Client: What surface does the binder cover on this SRPBCC domain-containing protein?

Consultant: A largely hydrophobic patch built from loops, strands and a helix, with arginines around its edge. Every structure and every change in binding here comes from computation, not measurement.

Client: The target sequence is: MPRPFWSSGIASGPGSESPSPPPPPPPPTRSERVLGHRLTSEIEIEAEAERVWAILTDFGAYPEWNPFVRAIEGALAPGARLAVLLQPSGTRAMAFRPTLQVVEAPRELRWLGRVLMPGIFDGEHRFVIEVLGAGRLRFEQSERFSGILVPFMRRSLDRDARRGFAEMNAALKARAEGGAGTA

The starting binder is: DKELDKLFKDLKDLIQKHIKDMDPEERKAVLKLYRKVLKAKEIDDDDDRFAALEKIAKNFRDEASDYYANQ

The predicted pose of the binder on its target:
Amino acid sequence: MPRPFWSSGIASGPGSESPSPPPPPPPPTRSERVLGHRLTSEIEIEAEAERVWAILTDFGAYPEWNPFVRAIEGALAPGARLAVLLQPSGTRAMAFRPTLQVVEAPRELRWLGRVLMPGIFDGEHRFVIEVLGAGRLRFEQSERFSGILVPFMRRSLDRDARRGFAEMNAALKARAEGGAGTA
Amino acid sequence: DKELDKLFKDLKDLIQKHIKDMDPEERKAVLKLYRKVLKAKEIDDDDDRFAALEKIAKNFRDEASDYYANQ
């Protein structure tokens, strides 16, 4: 239940027990500003890897379930240029044209987006399915941002991407587990 | 500031490397970015300069998004 860490002073609603929120992450070091920025998320899903892979790669169905990657079009093949519409909650929709780099069924889907040219604002988006046992897996979604403009956008990237990843991860889990039928 | 000077030099070098491969709209956007970044470099106050660069970066992303949406 990852709500924003900000809380009492402004937020309504007294808590019952008052768990202390974790401290905010430290500010980025100088090296992090120069080398780029990486965000990662994960969720455990009770489903077969092939089921999750089928949902993840059925690009045409994304508008039906994905609250973060609102639309995606293109061939499911390395080298294909995709059309992607992202909209983290609370933000404007953003269009971009990444290139698929890895399509490794049922384990990894990865694309690379560049804003106009390499090195200004690049994003490598990665989905990884790790089997943990029969009918149980870990889904990882991550992004490595790099480029000259990244240091100046770090706070908004942290907030918006973390929220988008978490919302997509939960939606994928719900779709994969909801179609499993009787357990 | 040495790190900022390097970043600005790196932007110039990246543009020179890639500009011939860009279509006219992409080239126009990248050169506009470069001019804005150079102007922001002239801001003496560190906090004001960072805020200007934040705005420049967000506007560039938004402009690129509009470009891609119209492709």

How does it sit?

Consultant: Its third helix runs across target Met94, Val115, Leu116, Leu149, Phe152 and Met153. Its first two helices meet the target loop from Leu116 to Ile120, along with Ile148 and Leu149. This is our baseline, and each design is made from, and compared with, the best so far.

Client: What happens with glutamate in place of Arg61, in the binder's third helix?

Consultant: The calculation sees little difference, so the baseline stays. Arginine packs against target Met94, Phe121 and Met153, and glutamate keeps the methionines but loses Phe121. Since reversing the charge hardly matters, the positive charge probably contributes little here.

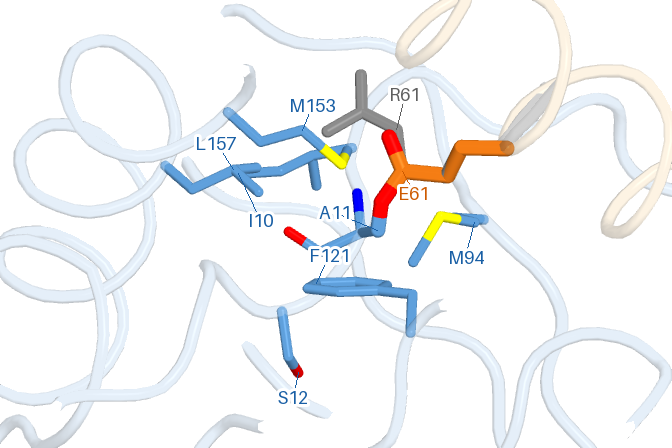
Glutamate in place of Arg61 near target Met94, Phe121 and Met153, with the old side chain gray, the new one orange and target residues blue. The close-ups each come from a single predicted structure, whose polar contacts are dashed; the discussion ignores those that don't recur across predictions.

Client: And glutamine in place of Lys58, on the same helix?

Consultant: Predicted binding is about the same, and the edit is dropped. Both polar side chains only graze target Met153.

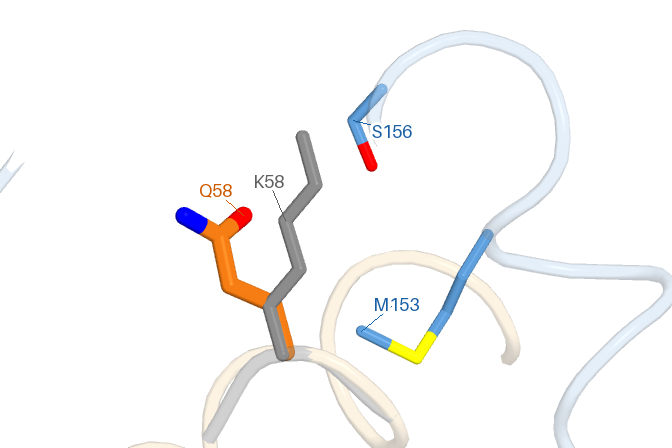
Glutamine in place of Lys58, with target Met153 and Ser156.

Client: How about isoleucine in place of Leu7, in the first helix, with lysine in place of Tyr68, near the end of the third?

Consultant: The pair is disfavored by the calculation. Tyrosine lies against target Ala95, Phe96, Arg97 and Leu116 and hydrogen-bonds to the backbone of Arg114 and Leu116, whereas lysine finds no stable contact. The binder shifts, and its residue 7 moves from target Ile148 to Leu35, Pro151 and Phe152. Losing the tyrosine is a plausible cause, though the edits are not separated.

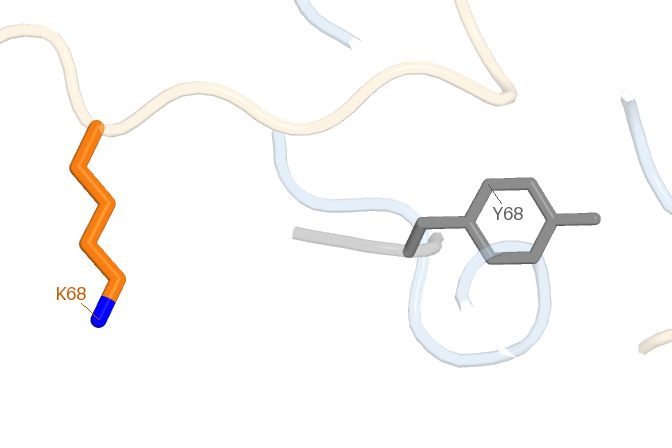
Lysine in place of Tyr68, with no target residue close enough to be drawn.

Client: What about serine in place of Ala29, in the second helix?

Consultant: The prediction is essentially unchanged. Either small residue just brushes target Leu116, leaving a hydroxyl little to do. We keep the baseline.

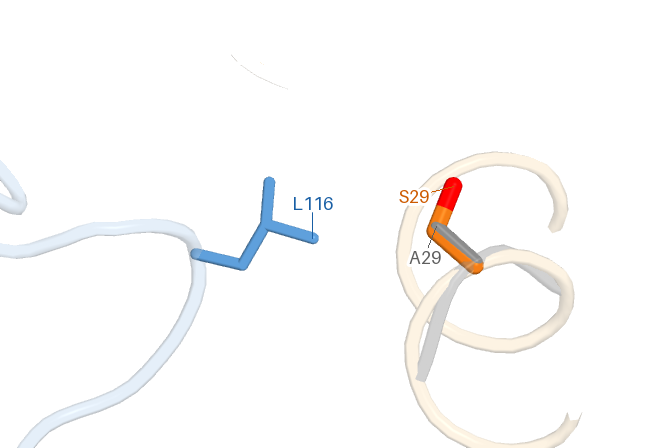
Serine in place of Ala29, beside target Leu116.

Client: Suppose glutamine goes in place of both Leu33, in the second helix, and Arg61?

Consultant: That is a predicted loss. Leucine rests on target Ile120 and Leu149, and its replacement holds no lasting contact. Gln61 keeps target Met94 and Met153 but loses Phe121. Glutamate does the same at 61 without penalty, so I suspect the polar residue at 33, facing a greasy surface.

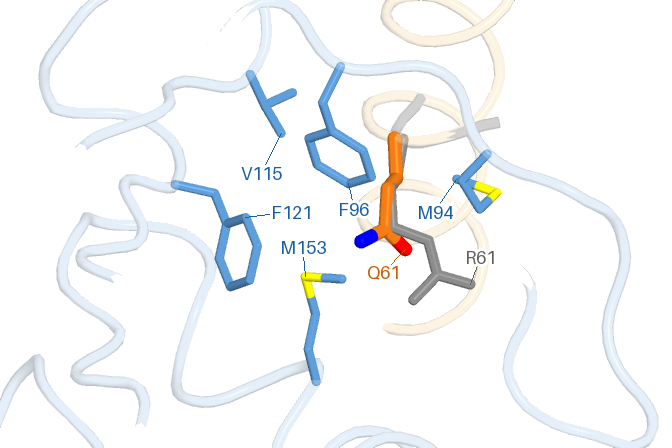
Glutamine in place of Arg61, among target Met94, Phe96, Val115, Phe121 and Met153.

Client: What does phenylalanine in place of Tyr68 do?

Consultant: The calculation disfavors it. The ring still meets target Ala95, Phe96 and Arg97, but the hydrogen bonds to the backbone of Arg114 and Leu116 disappear. Binder residues 64, 67 and 68 also come off Leu116. Only a hydroxyl is removed, which suggests that it fastens this end of the helix to the target loop.

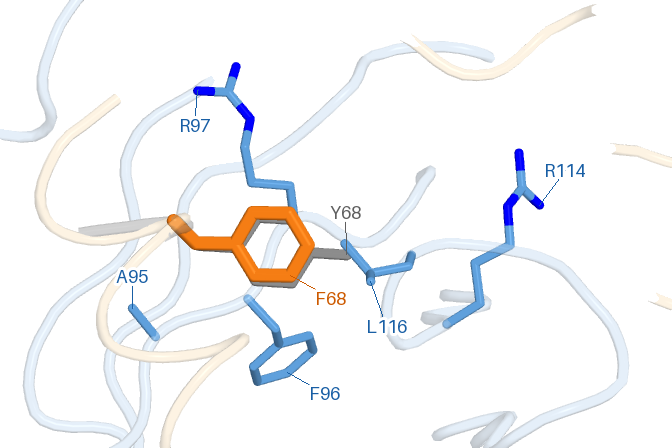
Phenylalanine in place of Tyr68, with target Ala95, Phe96, Arg97, Arg114 and Leu116.

Client: And alanine in place of Leu7, with serine in place of Ala64 in the third helix?

Consultant: A large predicted loss results. Residue 7 leaves target Ile148 for Pro151 and Phe152, while residue 64 gives up target Leu116 and scarcely reaches Val115. The binder moves, losing contacts with target Met117, Pro118 and Ile120. Shrinking one hydrophobic side chain and making another polar could each unsettle the fit.

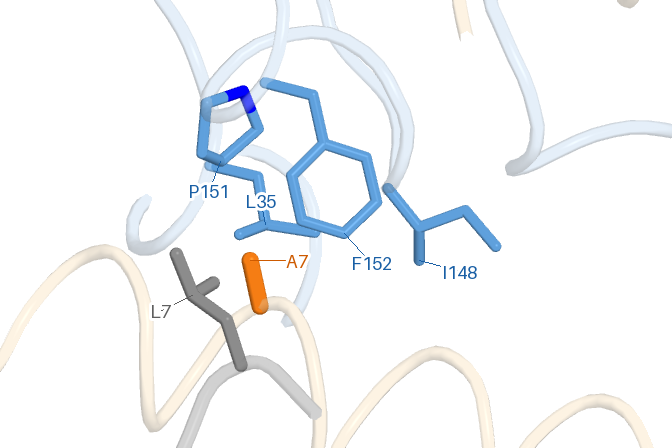
Alanine in place of Leu7, with target Leu35, Ile148, Pro151 and Phe152.

Client: How about serine in place of Ile15, in the first helix, with methionine in place of Ala64?

Consultant: The calculation is neutral, so neither is kept. Residue 15 only skims target Met117 either way. Methionine retains target Leu116 and adds Val115, but binder Leu33 comes away from target Ile120 and Leu149. The changes may offset each other.

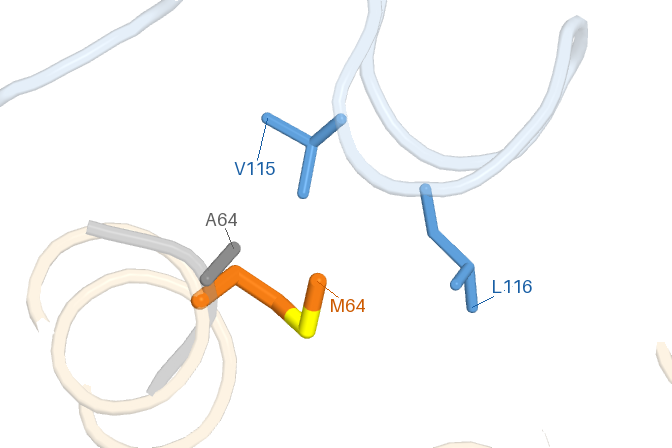
Methionine in place of Ala64, against target Val115 and Leu116.

Client: What about methionine in place of Arg61?

Consultant: This is favored by the calculation and becomes the baseline. Methionine keeps target Phe121 and Met153 and trades Met94 for Val115. A flexible, uncharged chain plausibly suits this hydrophobic hollow because, unlike arginine or glutamate, it has no charge to strip of water. The predicted gain comes even though binder Tyr68 loses its hydrogen bond to target Arg114.

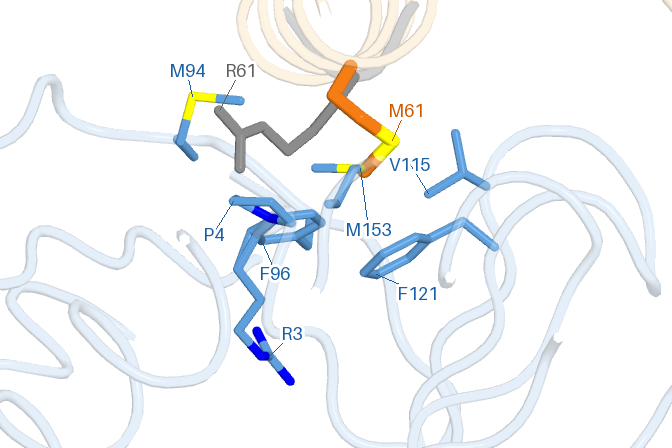
Methionine in place of Arg61, with target Met94, Phe96, Val115, Phe121 and Met153.

Client: With Met61 on board, what about phenylalanine in place of Ala57 and glutamate in place of Asp62, both in the third helix?

Consultant: Together they bring a predicted loss. The ring adds target Phe152 to alanine's partners, Leu149 and Met153, but binder Val30, Leu33 and Glu54 each lose a contact. Glutamate still touches target Arg92 and reaches Met94, yet lacks aspartate's salt bridge to Arg92. Crowding at 57, the missing ion pair or both could be responsible.

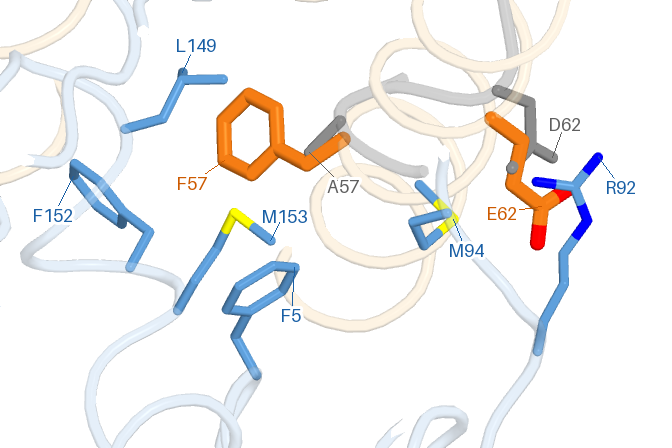
Phenylalanine in place of Ala57 and glutamate in place of Asp62, with target Arg92, Met94, Leu149, Phe152 and Met153.

Client: And methionine in place of Glu54, on that helix, with glutamine in place of Met61?

Consultant: The calculation strongly disfavors the pair. Residue 54 stays on target Phe152 but loses a salt bridge to Arg155. Gln61 keeps only target Met153, letting go of Val115 and Phe121, and the binder shifts. An amide probably suits the hollow less than methionine does, though the edit at 54 may share the cost.

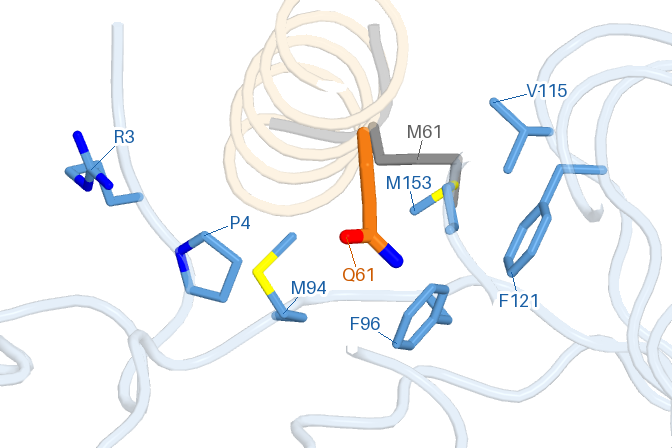
Glutamine in place of Met61, with target Phe96, Val115, Phe121 and Met153.

Client: What comes of methionine in place of Ser65, farther along the third helix?

Consultant: A predicted loss. Serine sits against target Met94 and hydrogen-bonds to the backbone of Ala95. Methionine gives up both and touches Val115 instead, as the binder changes position. Extra hydrophobic bulk apparently does not replace that close fit.

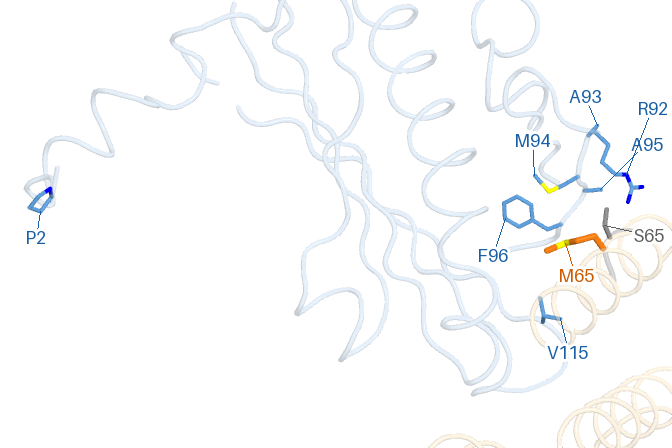
Methionine in place of Ser65, near target Met94, Ala95, Phe96 and Val115.

Client: And tyrosine in place of Ser65?

Consultant: It comes out about level in the calculation, so serine stays. The bond to target Ala95 goes, but the ring keeps Met94 and spreads onto Arg92 and Phe96. The backbone of binder Asp62 also gains a hydrogen bond to Arg92. These additions may compensate.

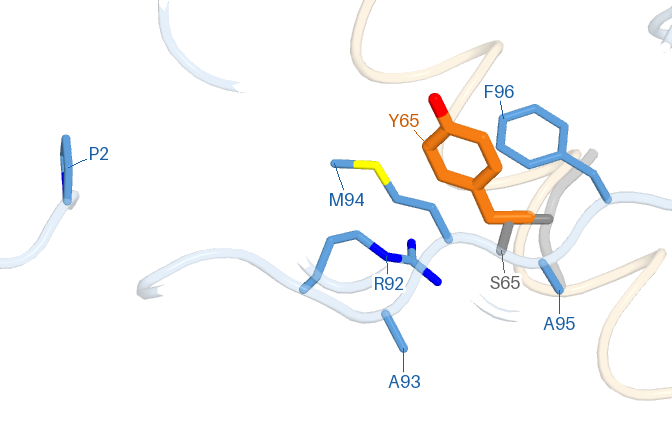
Tyrosine in place of Ser65, with target Arg92, Met94, Ala95 and Phe96.

Client: How about phenylalanine in place of Lys58 and tyrosine in place of Phe60, midway along the third helix?

Consultant: That is a predicted gain, and both edits join Met61 in the baseline. Lysine has no steady partner, whereas Phe58 lies on target Met153 and Ser156. Tyr60 preserves the ring's packing on target Val115, Leu116, Ile120 and Leu149 and adds a hydrogen bond to the Val115 backbone. Covering more surface and satisfying a backbone group could both help, and neither edit is tested alone.

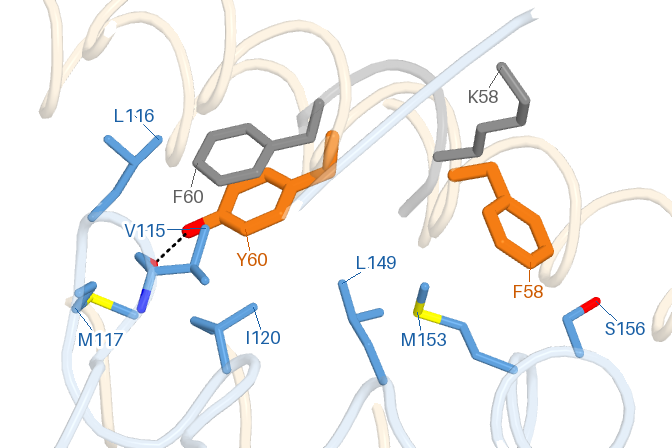
Tyrosine in place of Phe60 and phenylalanine in place of Lys58, with target Val115, Leu116, Ile120, Leu149, Met153 and Ser156.

Client: What about lysine in place of Asp10, in the first helix, and glutamine in place of Glu26, in the second?

Consultant: No real change is predicted, and neither carries forward. Aspartate hardly reaches target Ile148, while lysine packs against it and Leu35 and hydrogen-bonds to Ser31. Residue 26 stays at the fringe of target Leu116. Binder His18 and Met22 lose contacts with the target loop, perhaps cancelling any benefit.

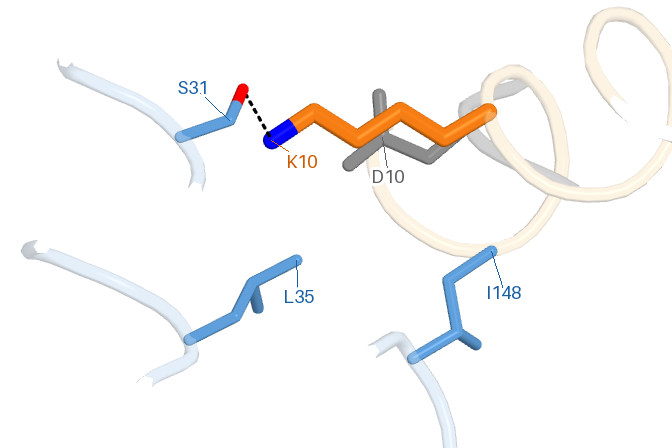
Lysine in place of Asp10, with target Ser31, Leu35 and Ile148.

Client: And glutamine in place of Glu54?

Consultant: The calculation treats it as a tie, leaving the baseline alone. In this baseline, glutamate only brushes target Phe152 and Ser156. Glutamine packs on Phe152 and hydrogen-bonds to its backbone. The contacts do not explain why that brings no advantage.

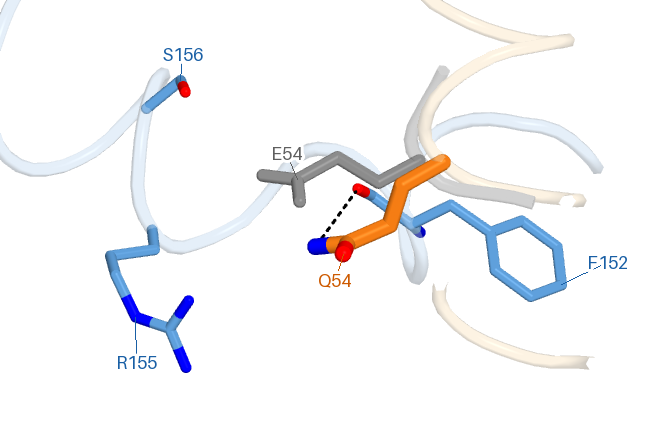
Glutamine in place of Glu54, with target Phe152, Arg155 and Ser156.

Client: What about leucine in place of Ser65?

Consultant: It is disfavored by the calculation. Leucine touches target Ala95 but cannot hydrogen-bond to it and loses Met94, while binder Met61 slips off target Phe96. Like methionine, it surrenders both of serine's interactions, which may be why tyrosine, still on Met94, fares better.

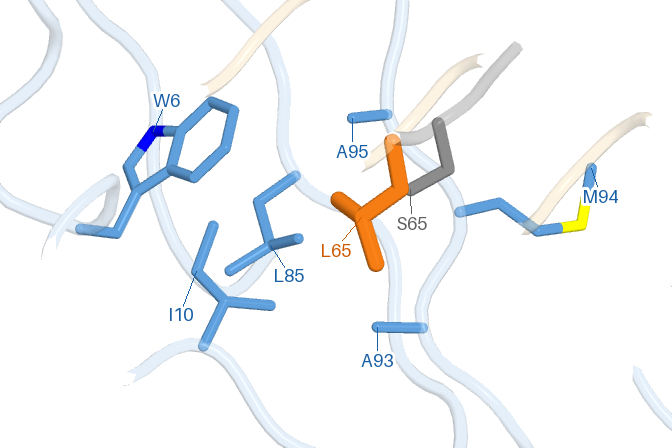
Leucine in place of Ser65, with target Ala93, Met94 and Ala95.

Client: Which design is best overall?

Consultant: The one with Phe58, Tyr60 and Met61. It shows a large predicted gain over the start, and its modelled interface is confident.

Its sequence is: DKELDKLFKDLKDLIQKHIKDMDPEERKAVLKLYRKVLKAKEIDDDDDRFAALEKIAFNYMDEASDYYANQ

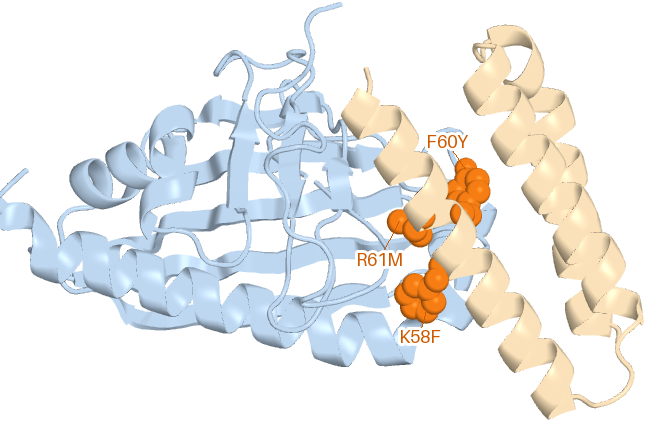
The final complex, with the target pale blue, the binder pale orange and side chains that differ from the start as orange spheres.

Client: So what does this target want from a binder?

Consultant: The predictions favor a hydrophobic core with hydrogen bonds to the target's backbone, carried mostly by the binder's third helix. They prefer methionine at 61, against target Val115, Phe121 and Met153, and tyrosine at 68, bonding to the loop at Arg114 and Leu116. Phe58 on target Met153 and Tyr60 bonding to Val115 are favored as a pair. Position 65 suits serine, which bonds to target Ala95, though tyrosine is tolerated.

With less certainty, because their edits come in pairs, they favor keeping Leu7 on target Ile148, Leu33 on Ile120 and Leu149, a small Ala57, a nonpolar residue at 64, and Asp62 paired with target Arg92. The edits at fringe positions 10, 15, 26 and 29 make little predicted difference.

The calculation argues against removing the Tyr68 hydroxyl, putting methionine or leucine at 65, and placing polar residues at 33 or 61. Added contacts alone are a poor guide, since several designs gain them with no predicted benefit.